Side-chain substitutions in a minibinder against an HxlR-type protein

The target, an HTH hxlR-type domain-containing protein from Alphaproteobacteria: MSQIPLARRSPIPPENCNLARAIELIGDRWTLLILRAALYGVRRFDDFQSELKCPRTVLSGRLKILVDAGLLTKRTYKVPGKRARPEYVLSAMGISLRPILIGLTQWGDVWLGQGEPAPISFTKAGSKGAIRAAFVDADGREVRPDQIRAVLRG

The starting minibinder, of 88 residues: MSLREVLEEILREFREALEELIDSPDYYERFEEAADEAYDRLVEAFEESGYNSPESYKAYDEALEELFDFFDEMADEAERRRRRRRRR

Backbone model:
């Protein structure tokens, strides 16, 4: 039975699409850059502001949205001799975006790099070989783009 | 190593580092650095799991909460010990 989506229309409306839900949550310039910074270990408000050069009120609002959505957790802990310090740390939900953001970065390296070498190389730990985004099947074999099929459930 | 085993190792190593740091003149900075390192190791351990299951997500989020509670306990303990050493 052939799949309906291969007939030149979307298989489900946007309101039922999880990509659309992801866009509503993280499809904003500041939100994506905050998540990028967090994945590089930035956790403190002033460090986010310094790196992004984002207005404080915008940054505060975006961080609240990310905390409310569960991508970041606002944690306060004691540092001896100092006032308690709030940090915005990644939840498991937030960390799991890392492969997606690397894939997006590498797409940008190919198409948006203006002929310059990629400024950051991603490698496997303990290796110097570059990695690239790919899909693998259950046996660990790479799936070529022409082999990928979308199947409507149900 | 399971994420729980990694967390237990992180907590043990942090406590050991605290013993070396407690009399240091830059104790506050060293405490903060140790806390940052402990957090980074927990994140790394979760990423090694490969994002495979709801159970691994829950385990990480619970470990994260435990780690930050532990930092508070260690900070309180360190303050009590430093005050006792400074009494006349």
């Amino acid at each position: 039975m052939s799949q309906i989506p291969l007939a030149r229309r979307s298989p489900i409306p946007p309101e039922n699409c999880n990509l659309a839900r992801a866009i509503e949550l993280i499809g904003d310039r500041w939100t994506l850059l905050i998540l990028r910074a967090a994945l590089y270990g930035v956790r403190r408000f002033d460090d986010f502001q310094s790196e992004l050069k984002c207005p404080r009120t915008v940054l505060s609002g975006r961080l609240k949205i990310l905390v409310d959505a569960g991508l970041l957790t606002k944690r306060t802990y004691k540092v001896p001799g100092k006032r308690a310090r709030p940090e915005y740390v990644l939840s498991a939900m937030g960390i799991s975006l890392r492969p997606i953001l690397i894939g997006l970065t590498q797409w940008g390296d190919v198409w948006l790099g203006q002929g310059e070498p990629a400024p950051i190389s991603f490698t496997k730990a303990g290796s110097k070989g570059a990695i690239r985004a790919a899909f693998v099947d259950a046996d660990g074999r790479e799936v070529r783009p022409d082999q990928i099929r979308a199947v409507l459930r149900g | 190593m399971s994420l729980r085993e990694v967390l237990e190792e992180i907590l043990r190593e942090f406590r050991e580092a605290l013993e070396e740091l407690i009399d240091s003149p830059d104790y506050y900075e060293r405490f903060e650095e140790a806390a940052d390192e402990a957090y980074d190791r927990l994140v790394e351990a979760f990423e090694e799991s490969g994002y495979n299951s709801p159970e691994s997500y829950k385990a990480y989020d619970e470990a994260l909460e435990e780690l930050f509670d532990f930092f508070d306990e260690m900070a309180d303990e360190a303050e009590r010990r430093r005050r006792r050493r400074r009494r006349r």

The binder's second and third helices face a site that combines hydrophobic target residues (Val89, Ala92, Ile95) with basic ones (Arg43, Arg44, Arg75, Arg98) and a loop around Pro80. The structures and all changes in binding come from computation, with no measurement to confirm them. Each mutant is built on and compared with the template, the best design so far.

What happens when the starting binder takes Met1 to Pro, Phe46 to Leu and Tyr60 to Phe? The mutant is predicted to bind more weakly. Position 1 makes no lasting contact either way, and Leu46 still meets target Ala92 and Ile95. Phe60 keeps its ring contacts but lacks the hydroxyl that hydrogen-bonds to the backbone of target Leu90. No single substitution can be assigned the loss.

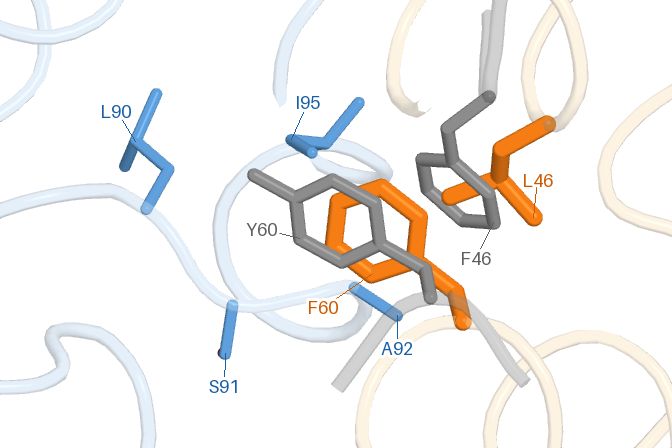
Tyr60 to Phe and Phe46 to Leu near target Leu90, Ala92 and Ile95, with old side chains gray, new ones orange and target residues blue. Only one of the repeated predictions is pictured each time, with dashes for its possible hydrogen bonds; the description keeps to bonds found in a majority of the models.

How do Glu32 to Asp, Leu64 to Tyr and Asp72 to Thr fare together? Predicted binding is weaker. In the second helix, the shorter Asp32 keeps a salt bridge to target Lys82 but loses those to Arg44 and Arg85. In the third, Tyr64 stays against target Val89, while Thr72 lets go of target Tyr77 and the Lys78 backbone. Either set of lost contacts could contribute.

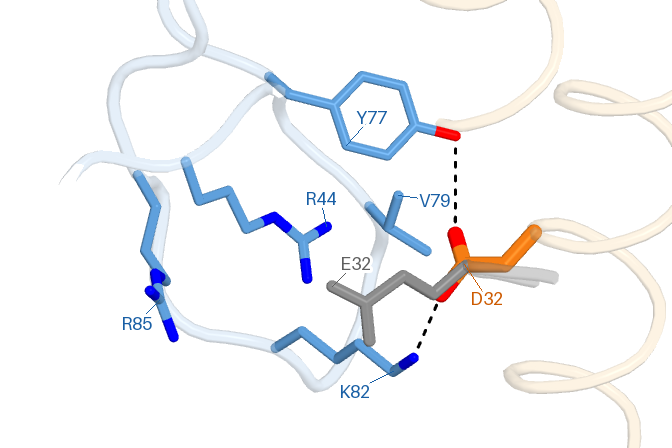
Glu32 to Asp beside target Arg44, Lys82 and Arg85.

What follows from Glu32 to Trp, Val43 to Tyr and Phe68 to Glu? This mutant is predicted to bind much more weakly. It cannot be placed reliably on the target, so its contacts are unknown. It removes a salt-bridging acid, enlarges a side chain beside target Ile95 and puts a charge near target Val89, all plausible costs.

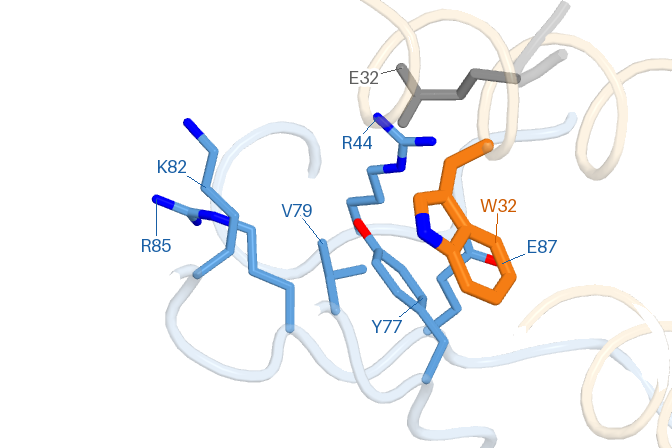
Glu32 to Trp among target Arg44, Tyr77, Lys82 and Arg85.

Does Asp76 to Asn, in the third helix, make a difference? Predicted binding is about the same, and the template is kept. The neutral amide gives up the salt bridge to target Lys78, which suggests that this pair contributes little, as is common for salt bridges exposed to water.

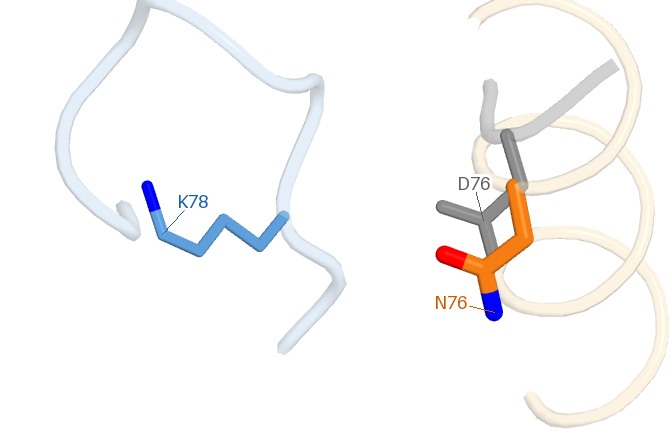
Asp76 to Asn with target Lys78.

What is the effect of Glu47 to Leu, Tyr51 to Ala and Tyr60 to Phe? The mutant is expected to bind more weakly. Leu47 still touches target Ile95 but cannot pair with Arg98. Ala51, in the loop between the helices, loses the tyrosine's contacts with target Ile95, Ser96 and Pro99, and Phe60 again drops its hydrogen bond. These effects cannot be separated.

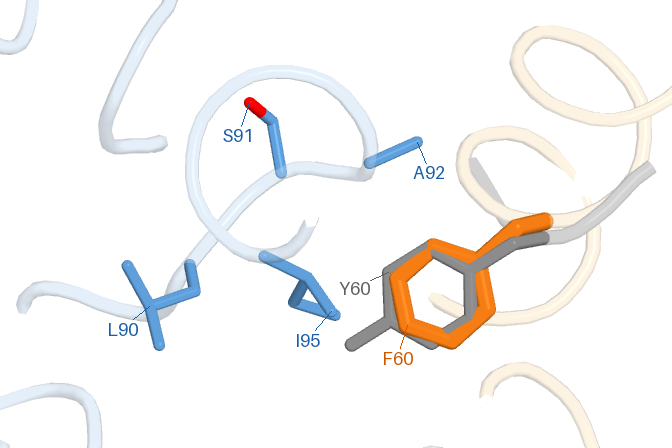
Tyr60 to Phe near target Leu90, Ser91, Ala92 and Ile95.

And Tyr57 to Phe, in the third helix? Computed binding is essentially unchanged, so the template stays. Either ring rests against target Ala92, and the hydroxyl appears dispensable.

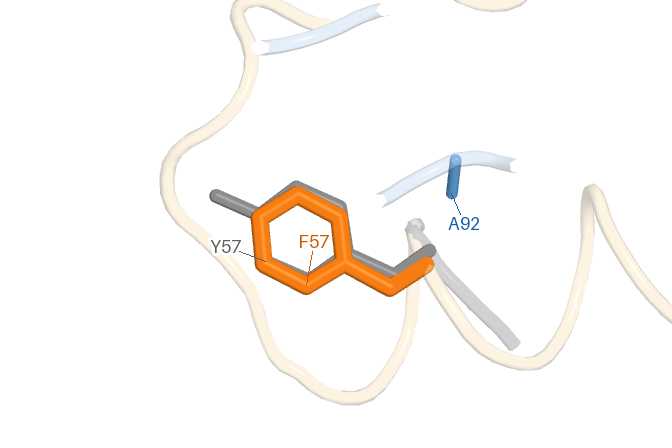
Tyr57 to Phe beside target Ala92.

How does the binder respond to Asp61 to Leu, Phe68 to Tyr and Asp72 to Tyr, all in the third helix? It is predicted to bind far more weakly, and no dependable model of the complex emerges. In the template, the two aspartates hydrogen-bond to the target backbone at Ala92 and Lys78. Lost polar contacts or added bulk might be responsible.

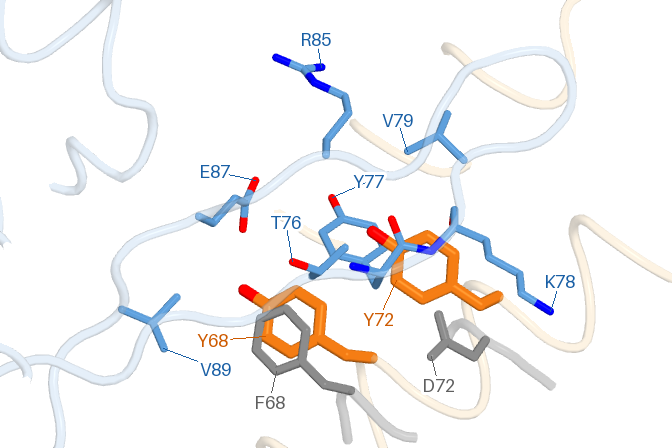
Phe68 to Tyr and Asp72 to Tyr, overlaid on the template's pose, near target Tyr77, Lys78 and Val89.

What does Phe68 to Ile do alone? The mutant is predicted to bind more tightly and becomes the template. The phenylalanine touches target Arg75, Tyr77 and Val89, whereas isoleucine touches only Arg75. Elsewhere, binder Asp72 gains a salt bridge to target Arg75, and binder Glu32 meets target Tyr77, though other contacts disappear. A smaller hydrophobic side chain may let its neighbors settle better, but the contacts do not fully explain the gain.

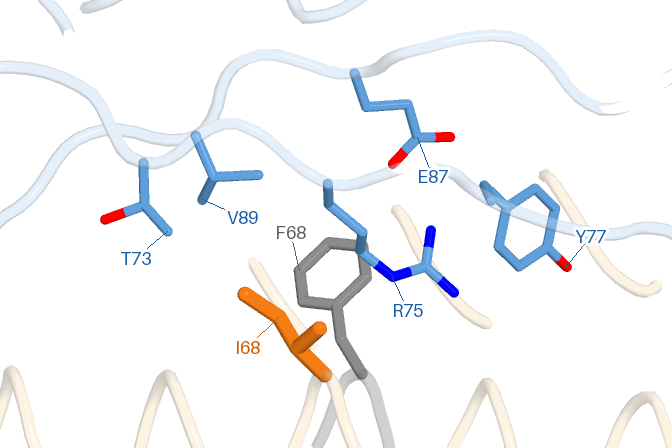
Phe68 to Ile with target Arg75, Tyr77 and Val89.

With Ile68 in place, what comes of Asp36 to Arg in the second helix? Predicted binding is much weaker. The aspartate forms salt bridges with target Arg43 and Arg44, while arginine brings a positive charge close to both. This is the only substitution, so replacing attraction with repulsion is the likely cause.

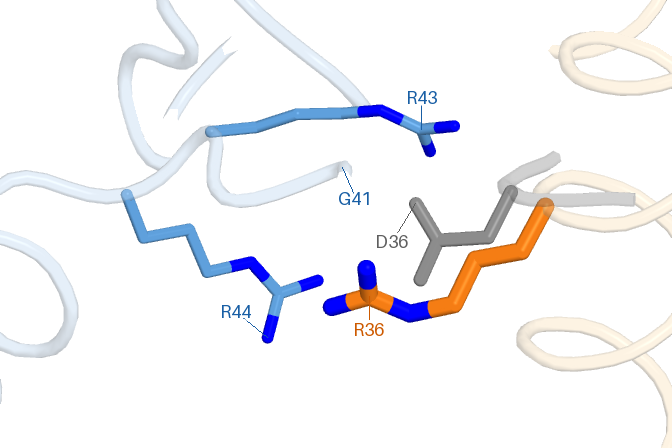
Asp36 to Arg beside target Arg43 and Arg44.

What about Asp36 to His, Ile68 to Ser and Ala78 to Val? This mutant is also predicted to bind much more weakly. His36 trades the arginine salt bridges for a hydrogen bond to target Glu87, and the small, polar Ser68 only grazes target Arg75. Val78 gains a contact with target Pro80, apparently too little to compensate.

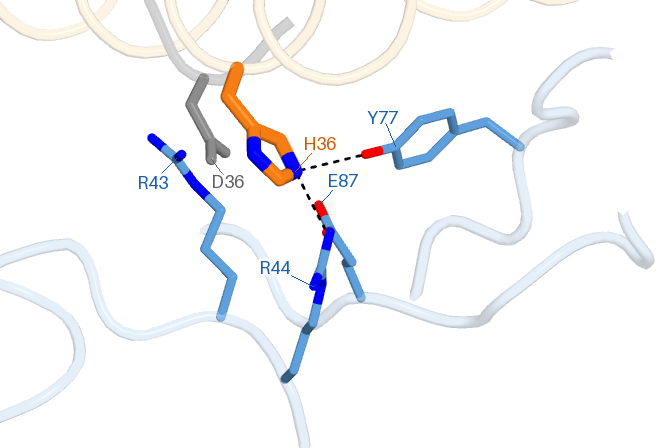
Asp36 to His near target Arg43, Arg44 and Glu87.

How do Glu32 to Gln, Tyr39 to Asp and Asp40 to Gln, all in the second helix, affect binding? It is predicted to become far weaker. Asp39 pairs with target Arg43 and Arg75 but loses the ring's contact with Val89. Neither glutamine keeps its predecessor's salt bridges, and binder Asp36 loses its own as well. The placement of acids seems to matter, since the new one does not make up for the combined losses.

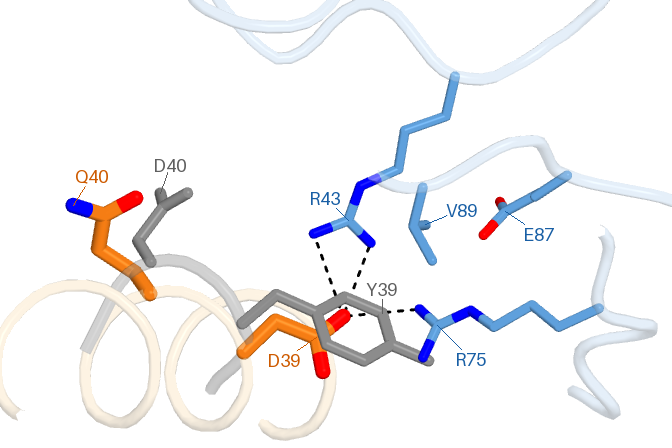
Tyr39 to Asp and Asp40 to Gln with target Arg43, Arg75 and Val89.

What results from Glu47 to Ser, Tyr51 to Arg and Asp72 to Ala? The mutant is expected to bind much more weakly. Ser47 loses the salt bridge to target Arg98 and scarcely reaches Ile95. Arg51 keeps none of the tyrosine's packing, and Ala72 cannot pair with target Arg75. Both mutants that alter positions 47 and 51 lose ground, which implicates this region without isolating either residue.

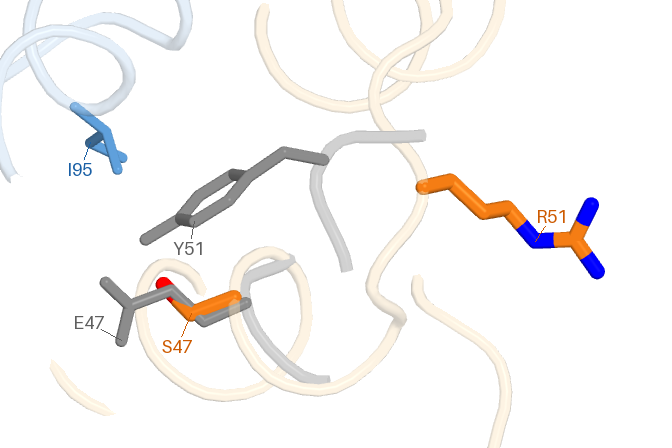
Tyr51 to Arg and Glu47 to Ser near target Ile95, with the old binder overlaid on the new pose.

Where do Tyr60 to Ile, Ala75 to Tyr and Ala78 to Val lead? Predicted binding is far weaker, and the binder's placement is too uncertain to read contacts. Isoleucine removes a ring that lies against target Ser91, Ala92 and Ile95, while the other substitutions enlarge third-helix residues that have little or no target contact. Either kind of change could disturb the fit.

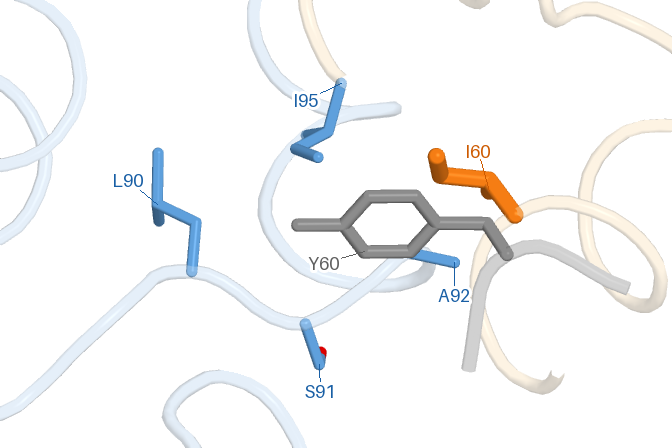
Tyr60 to Ile with target Leu90, Ser91, Ala92 and Ile95.

What happens with Ala35 to Trp, Phe46 to Leu and Tyr60 to Phe? The mutant is predicted to bind more tightly, and all three substitutions join the template. Where alanine makes no lasting contact, Trp35 reaches from the second helix to target Arg75 and Val89. Leu46 and Phe60 preserve the packing on target Ala92 and Ile95, and binder Tyr28 gains a hydrogen bond to the target Lys78 backbone. Position 60's hydrogen bond and the salt bridges to target Arg44 are lost. The broad tryptophan ring is a plausible source of the gain, since the other two substitutions also occur in the first mutant. However, that mutant carries Pro1 and lacks Ile68, so Trp35 is not isolated.

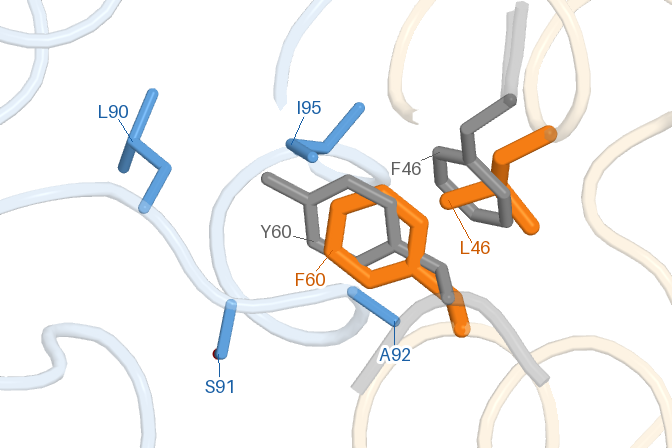
Tyr60 to Phe and Phe46 to Leu beside target Leu90, Ser91, Ala92 and Ile95.

Does Glu79 to Asp, late in the third helix, change anything? Predicted binding stays about level, and the substitution is not kept. Glutamate only brushes target Pro80 and aspartate has no stable contact, so there seems little to lose.

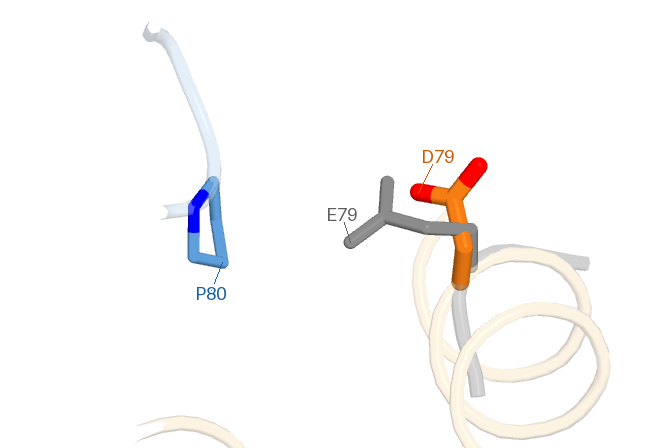
Glu79 to Asp near target Pro80.

The best design carries Ala35 to Trp, Phe46 to Leu, Tyr60 to Phe and Phe68 to Ile, and is predicted to bind much more tightly than the start: MSLREVLEEILREFREALEELIDSPDYYERFEEAWDEAYDRLVEALEESGYNSPESYKAFDEALEELIDFFDEMADEAERRRRRRRRR

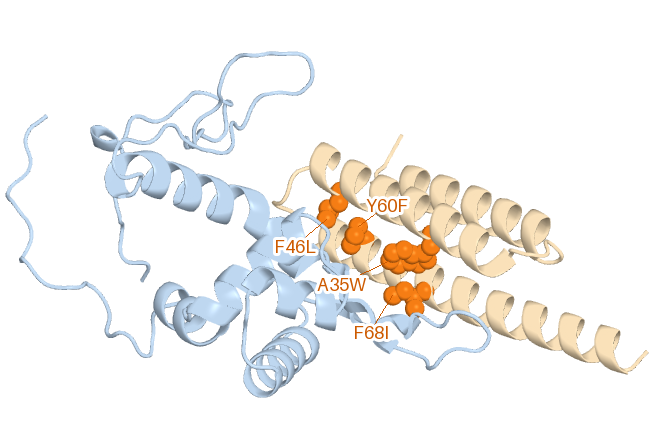
The final complex, with the target pale blue, the binder pale orange and side chains that differ from the start as orange spheres.

The predictions favor hydrophobic cover for target Ala92 and Ile95, supplied by binder Val43, Leu46 and rings at 51, 57 and 60. Around target Arg75 and Val89, they favor a compact isoleucine at binder position 68, accompanied in the best design by Trp35, Tyr39 and Leu64. Acids should face the target's arginines, most clearly binder Asp36 opposite target Arg43, and probably binder Glu32 and Glu47 too. The binder's hydroxyl at 57, charge at 76 and side-chain length at 79 appear to matter little. The predictions argue against a positive charge at 36 and, less specifically, against combinations that strip away interface acids or replace the packing side chains at 39, 51 or 68 with very small or charged ones.